Minibinder edits against Protein D2 from Ascidiacea

Target sequence: MESAWSKNELDQVEDCPKEQANVKFNDFHLNEIGQITTPTVVQNEPTVTWTTENGKLYSIFMTDPDAPSRAEPKFREWYHWGVINIPGTNIKEGQVVAEYVGAGPPEGTGLHRYVFLVYEQNEKVETSDKIGMVMKGRDTQKIQDIAKKYKLGCLVAAACFQAQYDDYVPLLYAKFQ

Starting binder, 63 residues: MSKAFVIFRSAARLAVGMLDNEEIRKAYRKAQRLLFEEGPDESESEEVIESAEKLLEVVERNR

The two are predicted to dock like this:
């Protein structure tokens, strides 16, 4: 895992955790750090699992450090998904702080990295934070800063896929409110 | 929501299924590039707004 993390330059986002999170988009399994897929495949919220401890709460985030492009990432990081207070791996029972937005890389910007980060929580997080299906508030939102704001514990699992523009992307843009 | 993004979103909704039309695809690429380079949350740039308006015009003309 550490070798693939370094090869993909993911230290720009976070330190490498010990475990790769298990990420599945319908029939697509994310097996390798930096595996290439498409916006179409990842358009809907995935199933994600990781090793948990009984009685612990977890947070999961998905972030794009390559906004608007990897070459010139002036809006690093774009906040794609955030769920906190997750009991075990029951993400649906968690508190959504940023609604899932699938990969939406602009045409002509090449491959973007999309990084899943799972933190163990020290305690239940109390917040009214909520980003709906909107653009506002999602750019320049480094996950390390969000983890500090929520006083989260250790990063315990992560995963990464890459995607570039496909014909789903205009449909995604049309969904923003 | 920025004025440029509101216009772009409206045009993108109409352009769905029409992106094999070269004129529409060219206008879409320009509007998308300018919008995301400036930041879609802010729509103060006249150039970005005009590019989104052009996309909408081209889509409407080709319906």
């Amino acid at each position: 895992m550490e070798s693939a993390w370094s090869k993909n330059e993911l230290d720009q986002v976070e330190d490498c955790p010990k475990e790769q999170a298990n990420v599945k988009f319908n029939d697509f399994h994310l097996n390798e750090i930096g595996q290439i897929t498409t916006p179409t495949v990842v358009q809907n919220e995935p199933t994600v699992t990781w090793t948990t401890e009984n009685g612990k709460l977890y947070s999961i985030f998905m972030t794009d450090p390559d906004a608007p492009s990897r070459a010139e990432p002036k809006f690093r990081e774009w906040y794609h998904w955030g769920v906190i207070n997750i009991p075990g791996t029951n993400i649906k029972e968690g508190q959504v702080v940023a609604e899932y937005v699938g990969a939406g890389p602009p045409e002509g910007t090449g491959l973007h990295r999309y990084v899943f980060l799972v933190y163990e929580q020290n305690e239940k997080v109390e917040t009214s934070d909520k980003i709906g299906m909107v653009m506002k508030g999602r750019d320049t939102q480094k996950i390390q800063d969000i983890a500090k704001k929520y006083k989260l514990g250790c990063l315990v699992a992560a995963a990464c896929f890459q995607a570039q523009y496909d014909d789903y992307v205009p449909l995604l843009y049309a969904k923003f409110q | 929501m920025s004025k440029a993004f509101v216009i772009f979103r409206s045009a993108a909704r109409l352009a769905v299924g029409m992106l094999d039309n070269e004129e529409i695809r060219k206008a879409y690429r320009k509007a998308q590039r300018l919008l995301f380079e400036e930041g879609p949350d802010e729509s103060e740039s006249e150039e970005v707004i005009e590019s989104a308006e052009k996309l909408l015009e081209v889509v409407e003309r080709n319906r």

The site on Protein D2 combines a helical stretch (Val169, Pro170, Leu171, Tyr173, Ala174), the strand residue Trp78 and several loops. The loops supply nonpolar side chains such as Pro68, Phe75, Pro106, Met135 and Phe176, and charged ones such as Lys74, Glu107, Lys136, Asp139 and Asp167. The binder starts with Phe5, Phe8, Arg9 and Arg13 of its first helix against the target's Met135 and the stretch from Tyr173 to Phe176. Its second helix presents Tyr28, Arg29, Gln32 and Phe36 to the target's Pro106, Glu107, Pro170 and Tyr173.

All structures and binding changes here are computed from predicted interfaces, and none is measured. Each variant is made from the best design so far, called the parent, and compared with it. Edits always refer to binder residues.

The first variant is Y28F, and computed binding goes down. In the parent, Tyr28 of the second helix rests on the target's Pro170 and Tyr173. Phenylalanine keeps the ring and drops only the hydroxyl, yet the calculation cannot place this variant on the target with confidence, so there are no new contacts to explain the loss. Tyr28 stays.

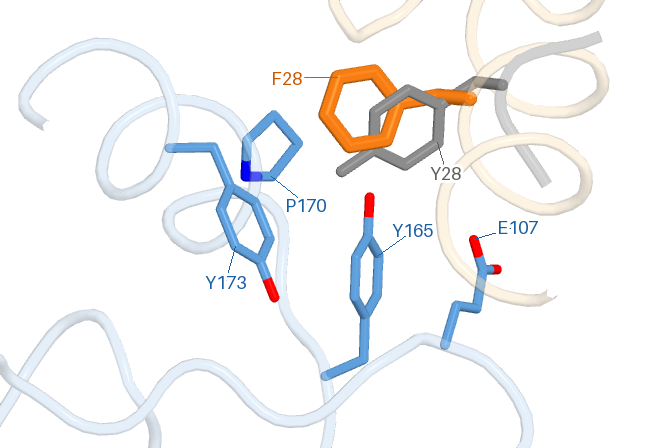
Y28F beside the target's Glu107, Tyr165, Pro170 and Tyr173, with the old side chain in gray, the new one in orange and target residues in blue. Throughout, dashed lines are the polar contacts of just the one model drawn; only those that persist from model to model count as bonds in the text.

With F8L, the modelled interaction gets much weaker. Phe8, in the first helix, packs against the target's Tyr173, and the leucine variant yields no reliable bound structure. Leucine is smaller and has no flat aromatic face, so this parent may depend on the ring to hold its position. The edit is dropped.

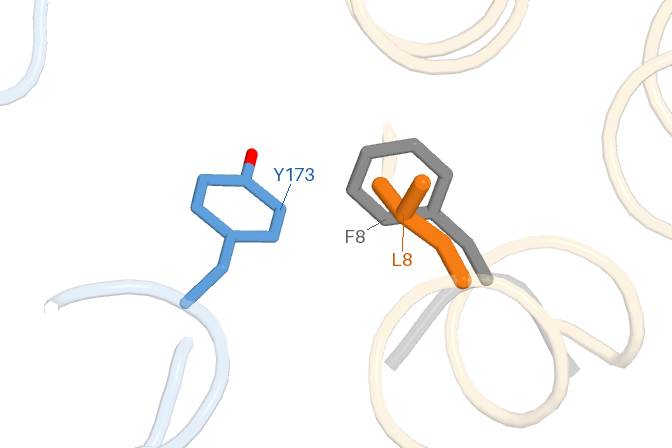
F8L with the target's Tyr173.

F36W improves predicted binding. Phe36, in the second helix, touches the target's Pro106 and Tyr173. Tryptophan keeps both, extends to Pro68, Phe75, Trp78 and Met135, and forms a hydrogen bond to Tyr173. The larger indole ring probably fills a nonpolar pocket that phenylalanine leaves partly empty, while its NH offers a donor that phenylalanine lacks. Elsewhere, the binder's Phe5 reaches Tyr173, and Arg9 and Arg13 gain hydrogen bonds to the target backbone at Gln177 and Phe176, although Met1 and Gln32 lose some packing. This variant becomes the parent.

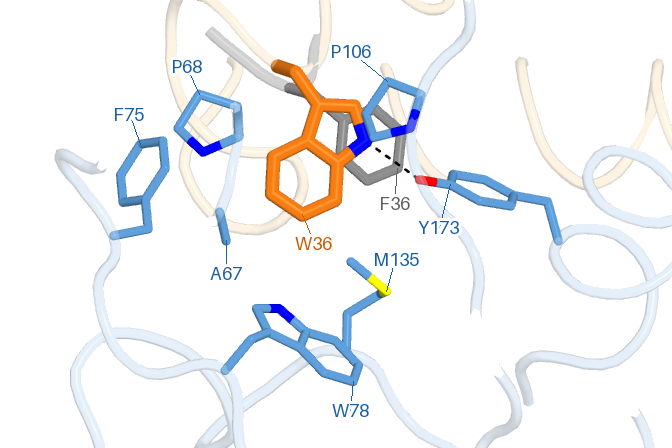
F36W among the target's Ala67, Pro68, Phe75, Trp78, Pro106, Met135 and Tyr173.

The pair M1S and A12W is disfavored by the calculation. Position 1 only grazes the target's Gln177, as methionine or as serine. Ala12, in the first helix, sits against the target's Ala174, whereas tryptophan lies on Pro170 and Tyr173 instead. The binder's Phe5 loses Tyr173, and Arg9 loses its hydrogen bond to the backbone of Phe176. A bulky ring may disturb the seating of this helix, but the variant does not separate the two edits. Neither is kept.

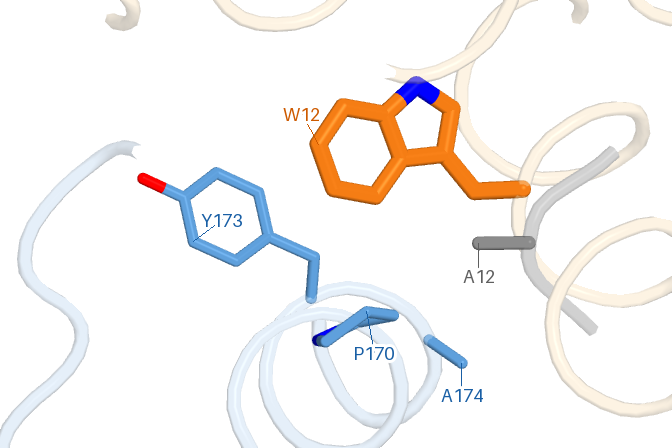
A12W with the target's Pro170, Tyr173 and Ala174.

R25K leaves predicted binding essentially unchanged. Arg25, in the second helix, forms a salt bridge with the target's Asp167, while the lysine has the same charge but finds no lasting partner. The bridge seems to contribute little in this parent, which keeps its arginine.

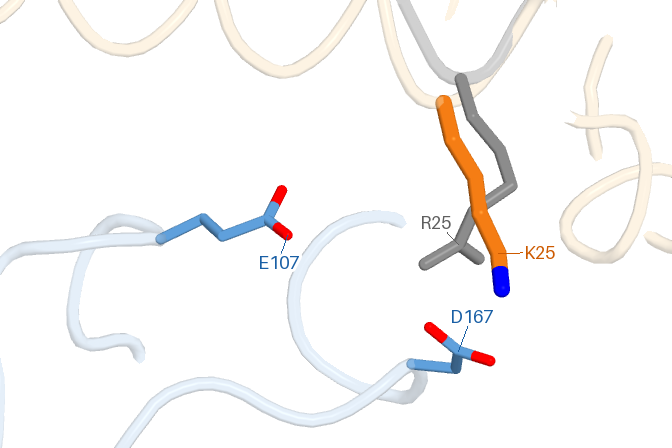
R25K near the target's Glu107 and Asp167.

Next is A12Y, for which computed binding drops sharply. The tyrosine gives up alanine's contact with the target's Ala174 and lies against Pro170 and Leu171. The binder's Gln32 gains packing on Glu107, but Phe5 and Trp36 both stop packing on Tyr173, and the bridge from Arg25 to Asp167 breaks. Together with the tryptophan variant, this suggests that a large ring at position 12 finds contacts of its own at the expense of the wider fit. Ala12 remains.

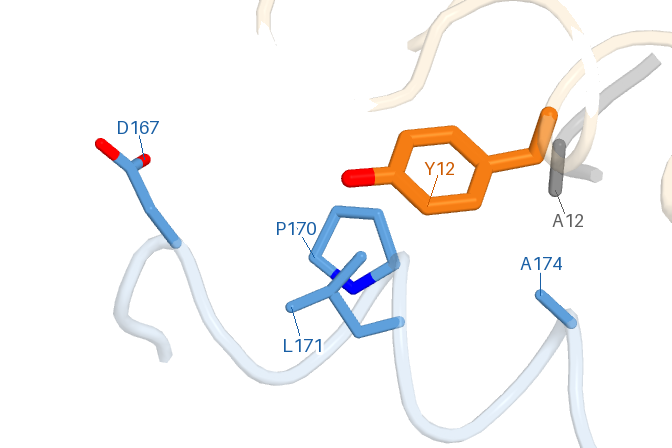
A12Y with the target's Asp167, Pro170, Leu171 and Ala174.

Combining F8M and V16I weakens the modelled interaction. Methionine packs on the target's Tyr173 as Phe8 does, and isoleucine, in the loop after the first helix, packs on Leu171 as Val16 does. The binder's Leu19 gains Leu171 and Gln32 gains a hydrogen bond to Tyr173, while Trp36 loses its packing on Tyr173 and Asp41 comes close to the like-charged Asp139 of the target. These mixed changes give no clear cause, and both edits are discarded.

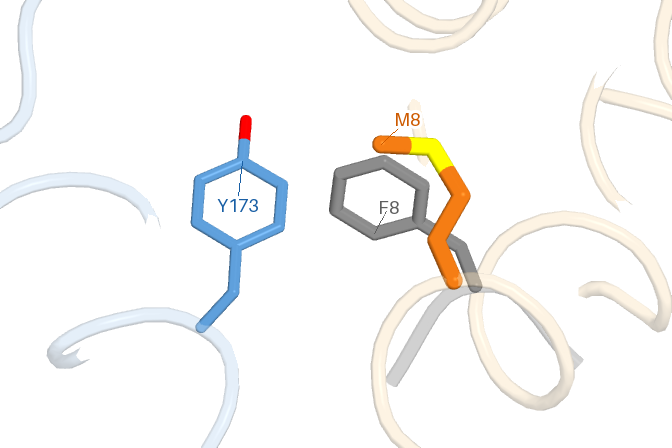
F8M with the target's Tyr173.

D41E makes no appreciable difference to computed binding. Asp41, in a loop after the second helix, packs on the target's Lys136, and the longer glutamate reaches Met135 as well. Meanwhile the binder's Arg29 loses its salt bridge with Glu107. The gain and the loss may offset each other, or both may be minor. The parent stands.

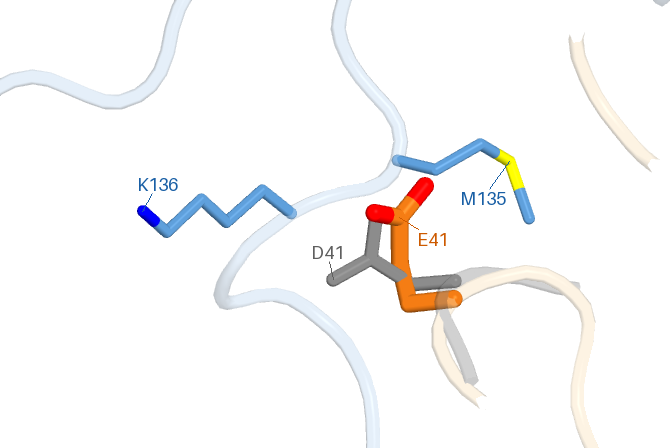
D41E with the target's Met135 and Lys136.

For E37Y, predicted binding is reduced. Glu37, in the second helix, hydrogen bonds to the target's Lys74 through its own backbone, and tyrosine preserves that bond without adding a contact. The contacts therefore do not account for the result, though removing a negative charge near a lysine could cost some attraction. Glu37 is retained.

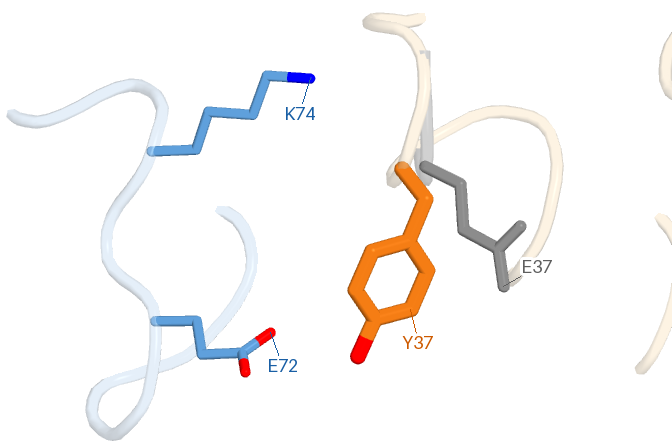
E37Y near the target's Glu72 and Lys74.

W36L is strongly disfavored by the calculation. The parent's tryptophan lies among the target's Pro68, Phe75, Trp78, Pro106, Met135 and Tyr173, and with leucine no dependable binding arrangement emerges. Leucine is nonpolar, but it has neither the breadth of the indole nor its hydrogen bond donor. The predicted order of tryptophan over phenylalanine, with leucine faring badly, suggests that this pocket needs a large aromatic group. Trp36 stays.

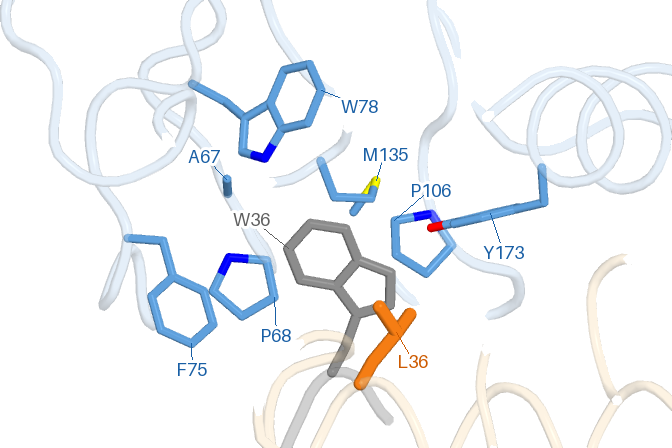
W36L among the target's Ala67, Pro68, Phe75, Trp78, Pro106, Met135 and Tyr173.

Computed binding goes down with E38V. Glu38, in the second helix, only brushes the target's Phe75, and valine makes similarly faint contact with Lys74 and Phe75. The binder's Glu42 is no longer close to the target's Asp139, which should if anything relieve repulsion, so the contacts leave the loss unexplained. Valine's poor helix propensity or the removal of another acid near Lys74 might be responsible. The edit is not adopted.

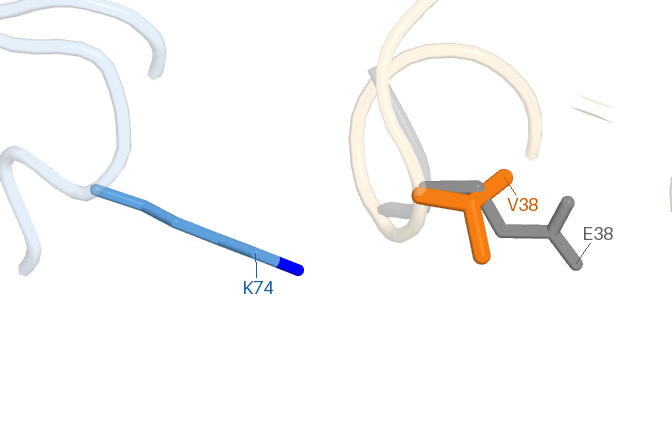
E38V near the target's Lys74.

R25I together with Q32N greatly reduces predicted binding. Isoleucine cannot replace the salt bridge from Arg25 to the target's Asp167 and only skims Tyr165. Gln32, also in the second helix, packs on the target's Pro106 and hydrogen bonds to the backbone of Glu107. Asparagine, one carbon shorter, is left with marginal contact to Pro106, Glu107 and Tyr173. Since R25K lost the same bridge at no evident cost, the shortened amide is a plausible cause, but isoleucine may carry its own penalty. Neither edit goes forward.

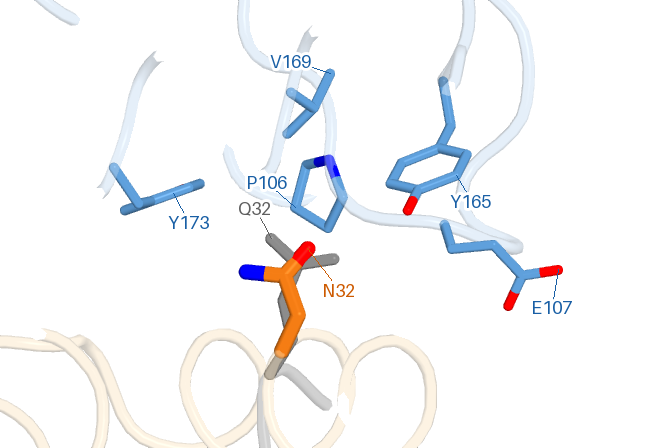
Q32N with the target's Pro106, Glu107, Tyr165, Val169 and Tyr173.

Y28F is tried again, now alongside Trp36, and the modelled interaction gets stronger. Tyr28 in this parent packs on the target's Tyr165 and Pro170, and phenylalanine keeps only Pro170. The binder's Leu19 gains Leu171 and Gln32 gains a hydrogen bond to Tyr173, while Trp36 loses its packing on Tyr173. Those same shifts accompanied F8M and V16I, so they do not explain the gain by themselves. The two Y28F variants differ only at position 36, which suggests that tryptophan anchors the binder well enough for a less polar ring to pay off. Phe28 enters the parent.

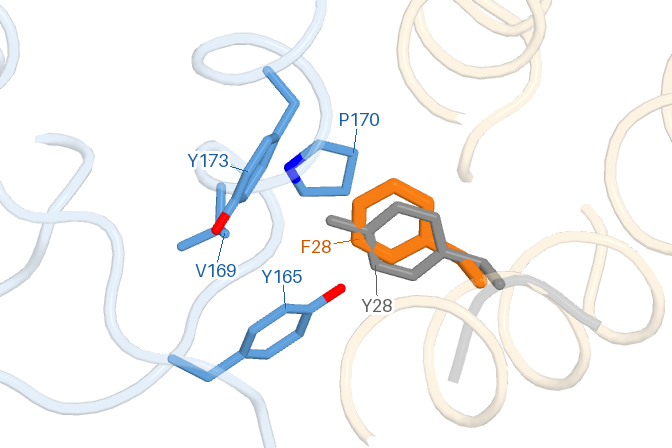
Y28F with the target's Tyr165, Val169, Pro170 and Tyr173.

When R25K is repeated on the Phe28 parent, computed binding goes up. This time lysine keeps arginine's salt bridge with the target's Asp167 and also packs against that residue. The binder's Phe28, about one helical turn away, gains the target's Tyr165, Val169 and Tyr173. Lysine's slimmer tip may let this ring settle more closely, which would explain why the edit helps only once Phe28 is present. Arg9 loses its hydrogen bond to the backbone of Phe176, and Arg29 its bridge with Glu107. Lys25 is carried forward.

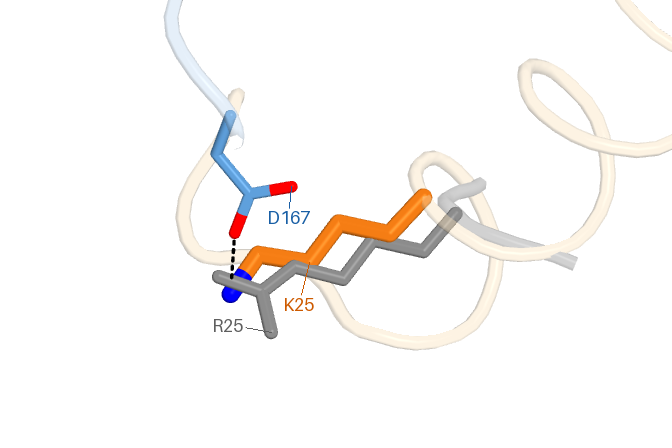
R25K with the target's Asp167.

F8L and S43A, made together, are favored by the calculation. Leucine packs on the target's Tyr173 just as Phe8 does, and position 43, in a loop, has no persistent target contact as either serine or alanine. The binder's Met1 gains the target's Met135 and Lys136, while Asp41 loses Met135. F8L was very costly in the starting design, so the changes made since may have removed the need for a ring here. Neither edit can take the credit alone, and both join the parent.

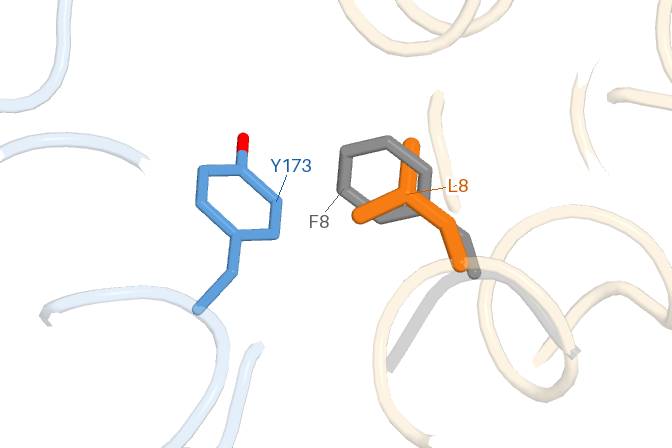
F8L with the target's Tyr173.

With D41M, predicted binding stays about level. Asp41 packs on the target's Lys136 and sits near the like-charged Asp139. Methionine removes that repulsion and packs on both Met135 and Lys136, but the binder's Met1 loses those same partners. One methionine appears simply to take the other's place. Asp41 is kept.

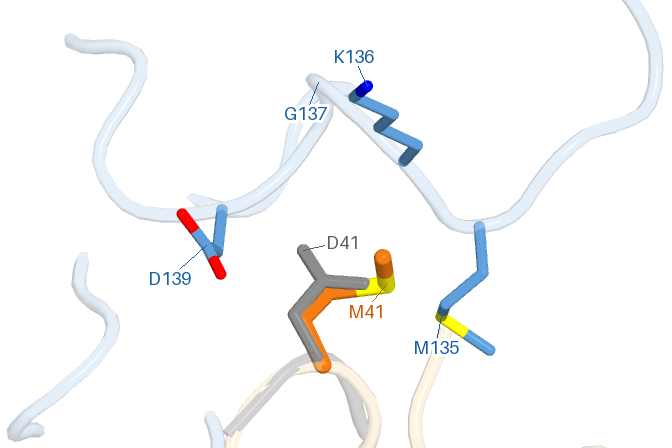
D41M with the target's Met135, Lys136, Gly137 and Asp139.

The best design overall carries F8L, R25K, Y28F, F36W and S43A. Its predicted binding is much improved over the start, and its interface is modelled with confidence.

Best design: MSKAFVILRSAARLAVGMLDNEEIKKAFRKAQRLLWEEGPDEAESEEVIESAEKLLEVVERNR

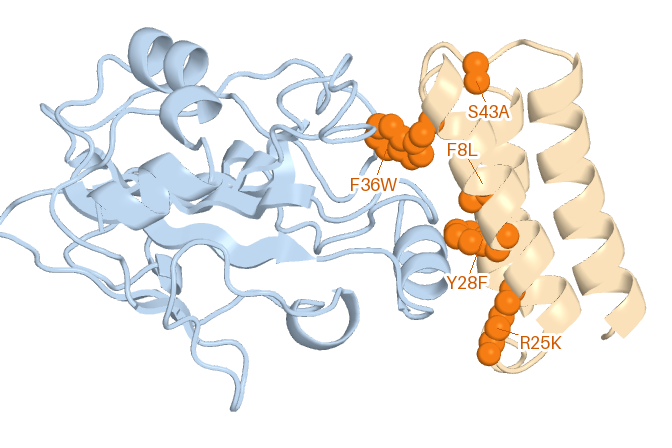
The whole final complex, with the target in pale blue, the binder in pale orange and the side chains that differ from the start as orange spheres.

For this target, the predictions favor a large aromatic anchor at binder position 36, where tryptophan contacts the target's Pro68, Phe75, Trp78, Pro106 and Met135 and hydrogen bonds to Tyr173. With that in place, they favor phenylalanine at 28 against the target's Tyr165, Val169, Pro170 and Tyr173, and then lysine at 25 against Asp167. The target's Tyr173 is the hub, also meeting the binder's Phe5, Leu8, Ala12 and Gln32. Position 8 appears to need a nonpolar side chain, with leucine succeeding only in the later design and together with S43A. Position 12 is best left small, and position 32 as a glutamine long enough to hydrogen bond to Tyr173 and the nearby loop backbone.

Around this core, the binder's Arg9 and Arg13 bind the target backbone from Ala174 to Gln177, Arg29 pairs with Asp167, and Val16 and Leu19 cover the patch of Pro170 and Leu171, though none of these is tested alone. The predictions argue against leucine at 36, bulky rings at 12, R25I combined with Q32N, and trading the glutamates at 37 and 38 for tyrosine and valine respectively. Extra packing at 41 brings no computed benefit. The preferences at 8, 25 and 28 depend on the rest of the binder, so an edit that fails in one parent can be worth retrying once the anchor is in place.